# Side-chain chemistry of a minibinder against an AraC/XylS-type domain

A binder at this site has to cover exposed nonpolar side chains while accommodating the glutamates, lysines and backbone polar groups scattered among them. The site spans helices and loops of an HTH AraC/XylS-type domain-containing protein from Portibacter lacus, and the binder is an 86-residue miniprotein with three helices. All structures and changes in binding described here are computational predictions rather than experimental observations.

Target sequence: MVNVVLNKGEIGIKTKAAAEPIDHADQLLLKIKSKMEEEKLYLNPKLKLNDLADAVELNRNMVSRLLNEEYLHGFSNFVNEMRVNEAMKLIHLRSDLSLEGIGYEAGFNSKSSFFSAFKKISGLTPAQFKKNMQTA

Starting binder: DSPLALLILAIFEVVLALRREFFRVLKKAEDPEERKEERERLKEEYEEELQELRKEFSKLAKSGSPEDQEQIEEAFEAFRRSFLSN

In silico complex, binder last:
Amino acid sequence: MVNVVLNKGEIGIKTKAAAEPIDHADQLLLKIKSKMEEEKLYLNPKLKLNDLADAVELNRNMVSRLLNEEYLHGFSNFVNEMRVNEAMKLIHLRSDLSLEGIGYEAGFNSKSSFFSAFKKISGLTPAQFKKNMQTA
Amino acid sequence: DSPLALLILAIFEVVLALRREFFRVLKKAEDPEERKEERERLKEEYEEELQELRKEFSKLAKSGSPEDQEQIEEAFEAFRRSFLSN
Repeated sequence: MVNVVLNKGEIGIKTKAAAEPIDHADQLLLKIKSKMEEEKLYLNPKLKLNDLADAVELNRNMVSRLLNEEYLHGFSNFVNEMRVNEAMKLIHLRSDLSLEGIGYEAGFNSKSSFFSAFKKISGLTPAQFKKNMQTA
Repeated sequence: DSPLALLILAIFEVVLALRREFFRVLKKAEDPEERKEERERLKEEYEEELQELRKEFSKLAKSGSPEDQEQIEEAFEAFRRSFLSN
């Protein structure tokens, strides 16, 4: 269960699991997510599971197993969620770029992979999302 | 930074977190047949969660224009369709 904490000027997310003590596996997952976000590793279109494992100094199979606990299709979904989130920010911040250009900036190596992942994760095409970000 | 853009980005962050939690709970089912039944039950539960989130974000958007409120509703509907399609 996900809870949203809504205060003036603040939006927070609280999951049901947040009421439990953090175990070792959850700590390692947090380290993986933090490293990926801090260094923006997902922007590298050639990022491999081994590269992420090396960056967090963990065994490759352990990283794979940990990611499969939370992400459908493990590493692939994890990377694509971060890339799509980045693309959403770029659609807002980089109106000078084409949607294809935004996909490359977000770490996708083809227009088709970008549009497919964006639609799968957000439910909208990049063009539909861009329209939603604009006021009439 | 447009207030509408910030709200829409926040929606997708929350909805992605919800999808991850849905998957995490579903994977705890040990048996493939049990997992199939659990998936249908969880879809109903998370539909209710999505409706509650829609209400909360709609309250935040009321200080914005009617067009902003329409865009917020469209964003939630798009995710709801994506969530249901797998």

Each variant makes one substitution in the template, the best design so far, and is compared with it.

## 1. Aspartate in place of Val14

Val14, on the binder's first helix, lies against target Val4 and Ile13. With aspartate there, the variant comes out behind in the prediction, so valine stays. Asp14 only grazes target Gly9, and nearby binder residues Ala17 and Leu18 lose contacts too. A short, charged side chain probably suits this nonpolar patch poorly.

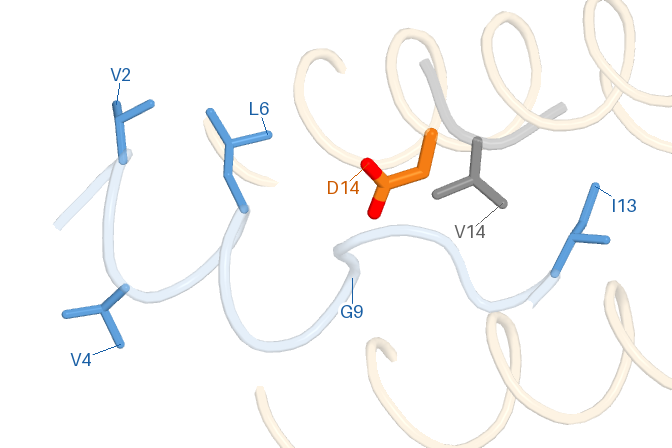
Aspartate (orange) in place of Val14 (gray), with target residues including Val4, Gly9 and Ile13 in blue. Throughout, dashed lines are the polar contacts of just the one model drawn; the description keeps to bonds found in a majority of the models.

## 2. Isoleucine in place of Leu9

Leu9, also on the first helix, meets target Met88, Lys89 and Met133. The predicted effect of isoleucine is positive, and this variant becomes the template. Ile9 keeps the same partners, while binder Phe12 gains target Val84 and binder Arg19 forms a salt bridge with target Glu81. Branching closer to the backbone may adjust how the helix sits.

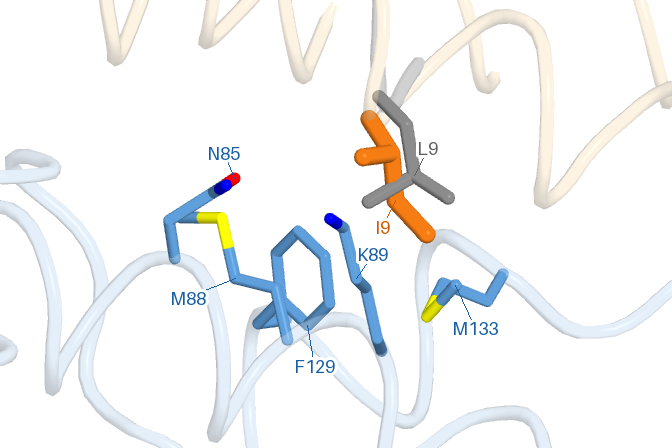
Isoleucine in place of Leu9, with target Met88, Lys89 and Met133.

## 3. Tryptophan in place of Phe79

On the binder's third helix, Phe79 contacts target Met88, Ser122, Leu124 and Phe129. The tryptophan variant is expected to be a far weaker binder and is dropped. It cannot be placed reliably on the target, possibly because the larger indole ring lacks room.

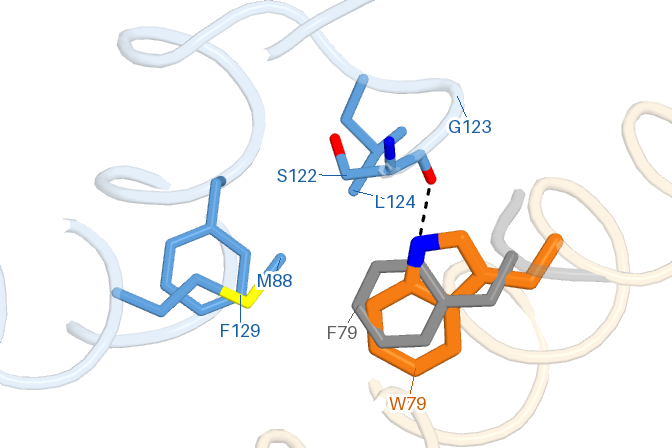
Tryptophan in place of Phe79, with target Met88, Ser122, Leu124 and Phe129.

## 4. Aspartate in place of Glu49

Glu49, on the binder's second helix, just brushes target Val2. Shortening it leaves the modelled interaction essentially unchanged, and the template stands. Asp49 rests against Val2 and hydrogen-bonds to its backbone, but that bond may merely replace one with water.

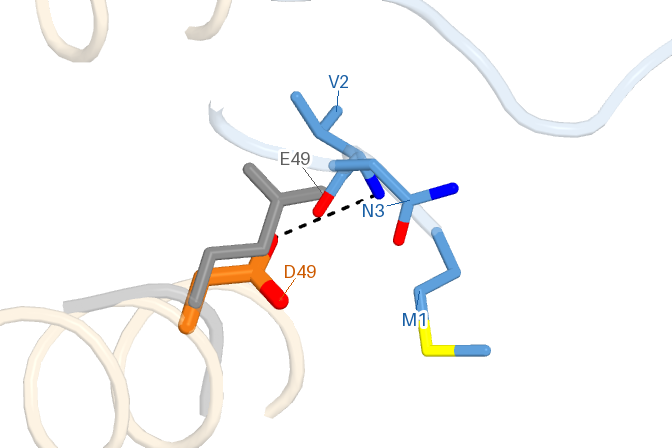
Aspartate in place of Glu49, with target Met1, Val2 and Asn3.

## 5. Alanine in place of Ser82

Ser82, late in the binder's third helix, hydrogen-bonds to the backbone of target Lys120 and Ile121. Alanine comes out ahead in the prediction and is carried forward. It makes only light contact with the target from Lys120 to Gly123, and the salt bridge from binder Arg19 disappears. The contacts do not explain the gain, though alanine's helix preference and lower cost of burial could contribute.

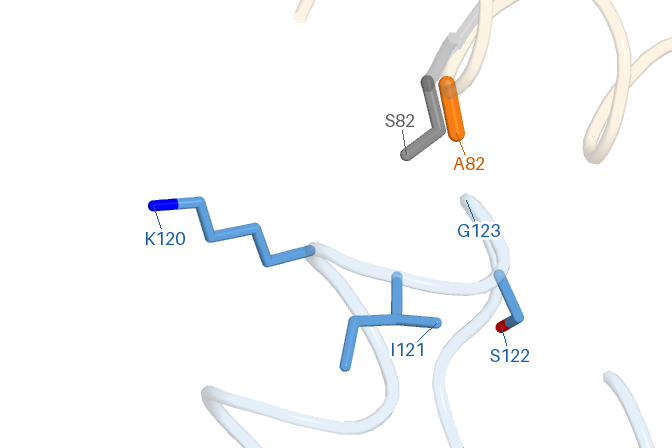
Alanine in place of Ser82, with target Lys120, Ile121, Ser122 and Gly123.

## 6. Asparagine in place of Phe79

In the current template, Phe79 lies against target Met88 and Ser122. The predicted effect of asparagine is neutral, and phenylalanine is retained. Asn79 scarcely reaches Ser122, while binder Phe12 trades several target partners for Phe129 and binder Leu16 picks up target Ile121. Such repacking may compensate for the missing ring; the position seems to tolerate shrinking better than enlargement.

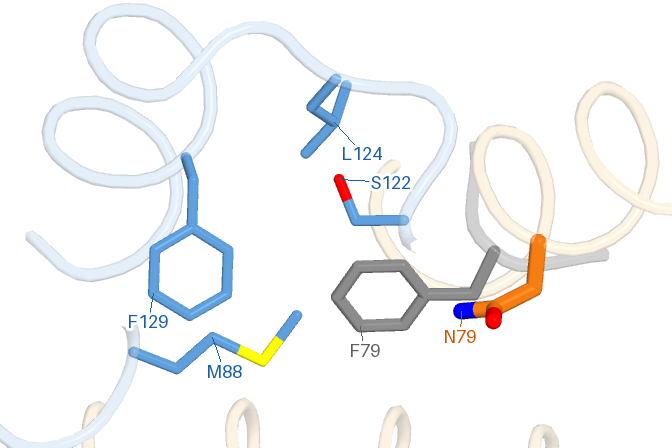
Asparagine in place of Phe79, with target Met88, Ser122, Leu124 and Phe129.

## 7. Proline in place of Leu18

Leu18, within the binder's first helix, has no persistent target contact in this template. Proline falls far behind in the prediction and is rejected. No dependable bound arrangement emerges. Lacking an amide hydrogen, proline probably disrupts the helix that carries much of the interface.

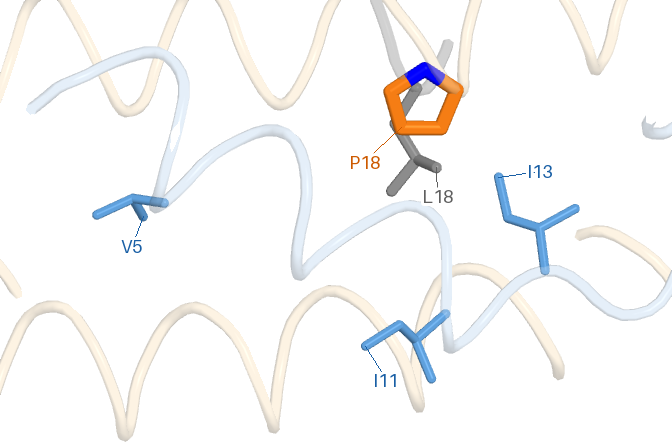
Proline in place of Leu18, with target Val5, Ile11 and Ile13.

## 8. Leucine in place of Glu74

Glu74, on the binder's third helix, skims target Asn132. The leucine variant is expected to bind about equally well and is not adopted. Leu74 is just as peripheral, so it probably buries little surface. Elsewhere, binder Arg24 gains a salt bridge to target Asp26, while binder Asn86 loses its hydrogen bond to target Lys120.

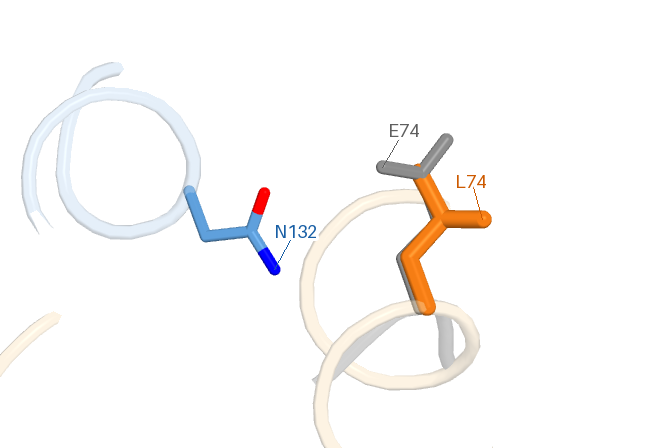
Leucine in place of Glu74, with target Asn132.

## 9. Tyrosine in place of Leu18

Binder Leu18, still without a regular target partner, is exchanged for an aromatic residue. The modelled interaction gets weaker, so leucine remains. Tyr18 reaches target Val2 and other first-helix contacts appear, but binder Glu13 loses its salt bridge to target Lys89. Accommodating the ring may shift the helix away from a more useful interaction.

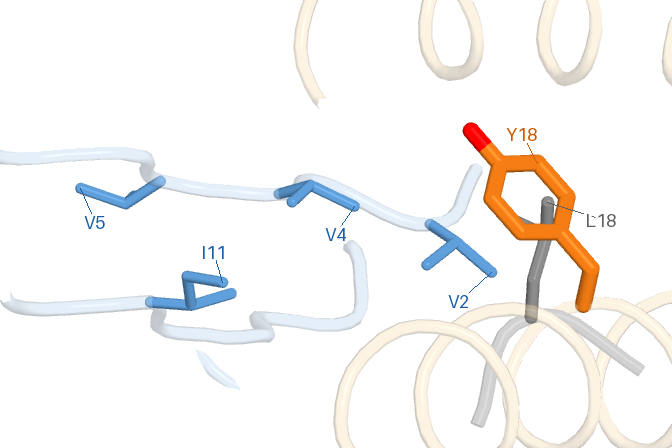
Tyrosine in place of Leu18, with target Val2, Val4, Val5 and Ile11.

## 10. Isoleucine in place of Leu4

Near the start of the binder's first helix, Leu4 touches target Met133 and Thr135. Isoleucine comes out level in the prediction, leaving the template as it is. Ile4 holds no lasting target contact, while binder Phe57 gains target Ile11. The packing at position 4 appears dispensable or easily offset.

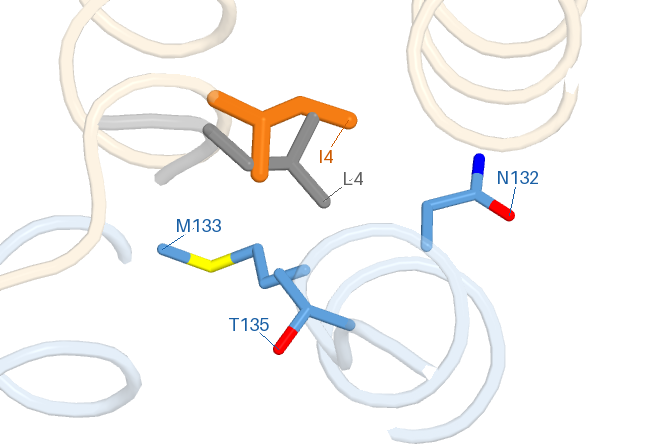
Isoleucine in place of Leu4, with target Asn132, Met133 and Thr135.

## 11. Glutamate in place of Asp68

Asp68, early in the binder's third helix, makes glancing contact with target Thr135. The glutamate variant is expected to be a stronger binder and becomes the template. Glu68 touches Thr135 just as lightly, but binder Gln71 gains a hydrogen bond to the backbone of target Asn132. Glutamate favors helices more than aspartate does and may steady this segment without altering its charge.

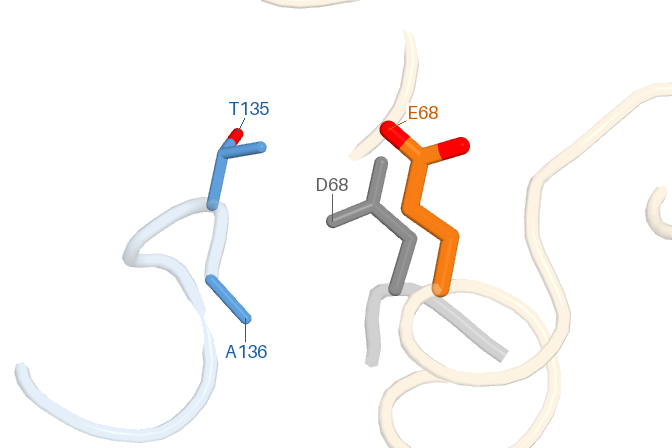
Glutamate in place of Asp68, with target Thr135 and Ala136.

## 12. Serine in place of Phe12

Phe12 projects from the binder's first helix among target Val84, Asn85, Met88, Ile121 and Ser122. The predicted effect of serine is strongly negative, and the variant is discarded. Its position on the target is uncertain; a small hydroxyl side chain presumably leaves this largely nonpolar pocket unfilled.

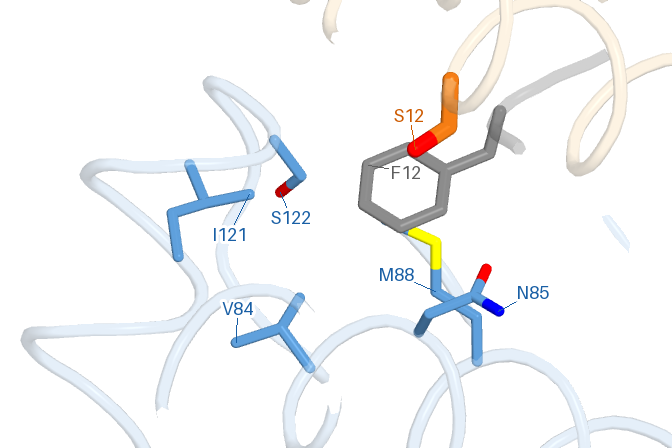
Serine in place of Phe12, with target Val84, Asn85, Met88, Ile121 and Ser122.

## 13. Phenylalanine in place of Glu67

Glu67, on the binder's third helix, rests against the target's terminal Ala136. Phenylalanine comes out behind in the prediction and is not kept. The ring covers target Thr135 as well, but binder Gln71 loses its hydrogen bond to the backbone of target Gln134. Extra packing on a probably flexible chain end may not repay that loss.

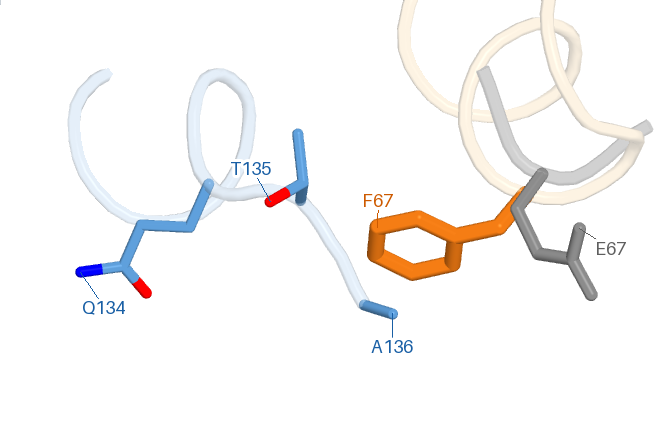
Phenylalanine in place of Glu67, with target Gln134, Thr135 and Ala136.

## 14. Glutamine in place of Phe12

The template's Phe12 occupies the pocket lined by target Val84, Asn85, Met88, Ile121 and Ser122. With glutamine, the modelled interaction gets much weaker, so phenylalanine stays. Gln12 retains only Met88 and Ser122, and neighboring binder Glu13 loses its hydrogen bond to target Asn85 and its salt bridge to target Lys89. Together with the serine result, this suggests a need for nonpolar bulk, which may also hold Glu13 in position.

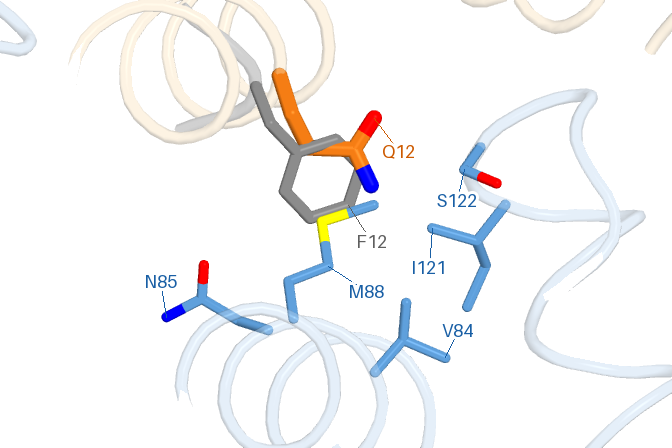
Glutamine in place of Phe12, with target Val84, Asn85, Met88, Ile121 and Ser122.

## 15. Valine in place of Glu56

Glu56, on the binder's second helix, does not consistently reach the target in this template. Valine makes no appreciable difference to predicted binding and is not carried forward. It finds no stable partner either, which probably explains the indifference, although binder Lys27 loses its hydrogen bond to target Asn68.

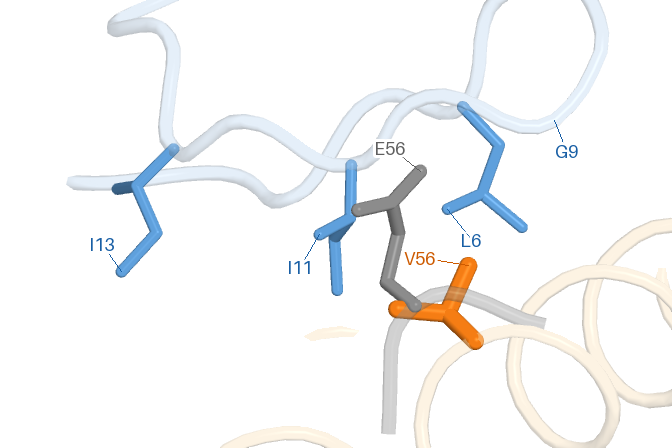
Valine in place of Glu56, with target Leu6, Gly9, Ile11 and Ile13.

## 16. Tryptophan in place of Ile9

Binder Ile9 sits against target Met88 and Lys89. The tryptophan variant comes out far behind in the prediction, and isoleucine is retained. No reliable complex is obtained. Since leucine and isoleucine both fit here, the indole is probably too bulky.

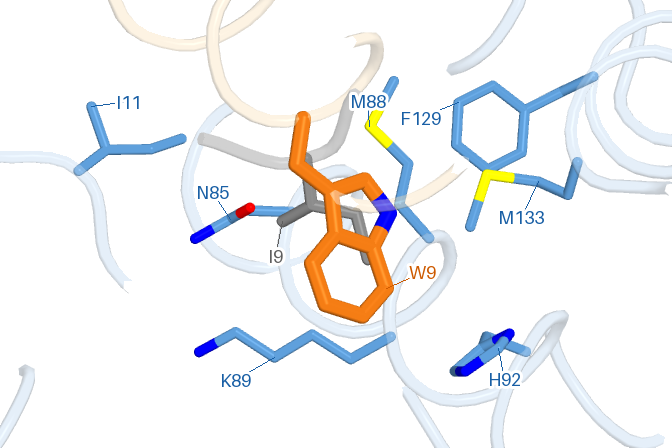
Tryptophan in place of Ile9, with target residues including Met88, Lys89, His92 and Met133.

## 17. Methionine in place of Phe57

Phe57, on the binder's second helix, leans on target Ile11. The predicted effect of methionine is negligible, and the template is unchanged. Met57 does not maintain the contact, suggesting that it contributes little.

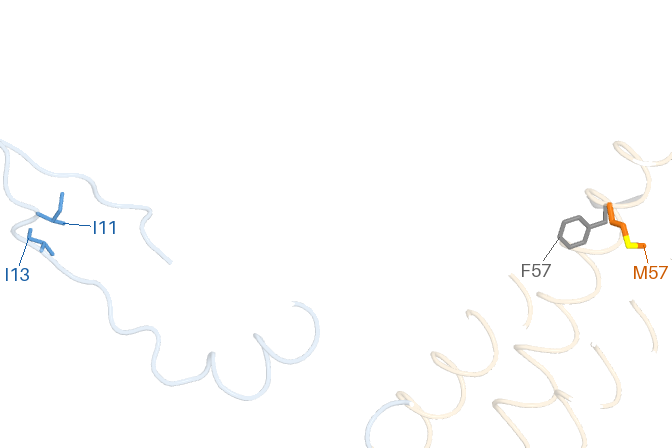
Methionine in place of Phe57, with target Ile11 and Ile13.

## 18. Proline in place of Ala78

Ala78, within the binder's third helix, contacts target Leu124. The proline variant is expected to be a weaker binder and is set aside. Pro78 adds target Gly123, but hydrogen bonds are lost between binder Gln71 and target Asn132 and between binder Lys27 and target Asn68. Distortion of the helix probably outweighs the added packing.

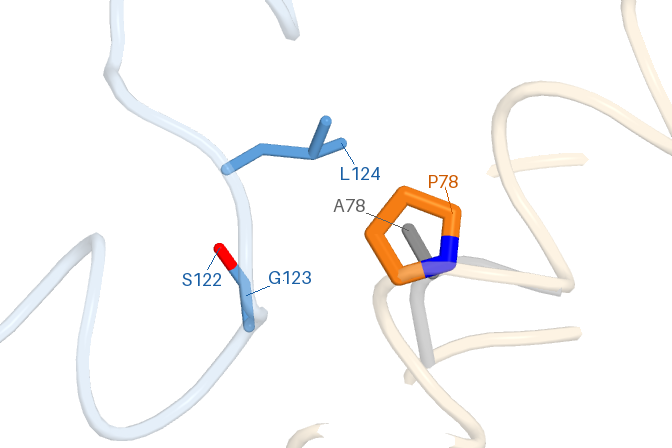
Proline in place of Ala78, with target Ser122, Gly123 and Leu124.

## 19. Alanine in place of Ser2

Ser2, in the binder's opening loop, lightly touches target His92 and Thr135. The modelled interaction stays about the same with alanine, so serine remains. Ala2 only grazes His92, consistent with a marginal role for this position.

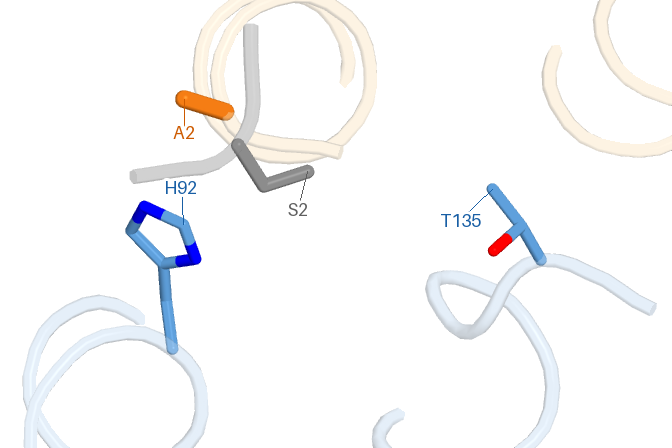
Alanine in place of Ser2, with target His92 and Thr135.

## The resulting design

The best design carries isoleucine in place of Leu9, glutamate in place of Asp68 and alanine in place of Ser82. It comes out far ahead of the starting binder in the prediction, and its interface is modelled with confidence.

Final binder: DSPLALLIIAIFEVVLALRREFFRVLKKAEDPEERKEERERLKEEYEEELQELRKEFSKLAKSGSPEEQEQIEEAFEAFRRAFLSN

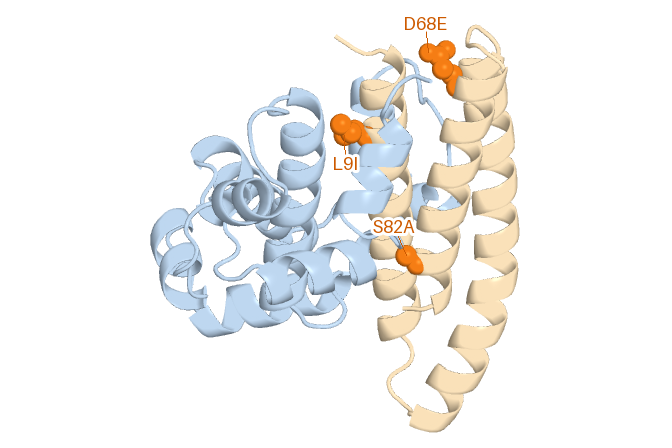
The final complex, with the target in pale blue, the binder in pale orange and the side chains that differ from the start as orange spheres.

## What the predictions favor

The binder's first helix carries the heart of the modelled interface. Position 12 favors a large nonpolar side chain, phenylalanine, among target Val84, Met88 and Ile121. Position 9 favors a medium aliphatic one beside target Met88 and Lys89, with isoleucine ahead of leucine, and position 14 prefers valine to aspartate. Salt bridges flank this packing, from binder Glu13, Arg20 and Arg24 to target Lys89, Glu81 and Glu70 respectively, although no variant tests them directly.

On the third helix, the predictions favor good helix formers, glutamate at 68 and alanine at 82, and appear to reward keeping binder Gln71 hydrogen-bonded to the target backbone. Binder positions 2, 4, 49, 56, 57 and 74 are indifferent to the one substitution tried at each, and 79 tolerates asparagine.

The predictions argue against polar replacements at 12, aspartate at 14, tryptophan at 9 or 79, and proline within the contacting helices. They also disfavor the aromatic rings tried at 18 and 67, where new peripheral packing comes with the loss of an existing polar interaction.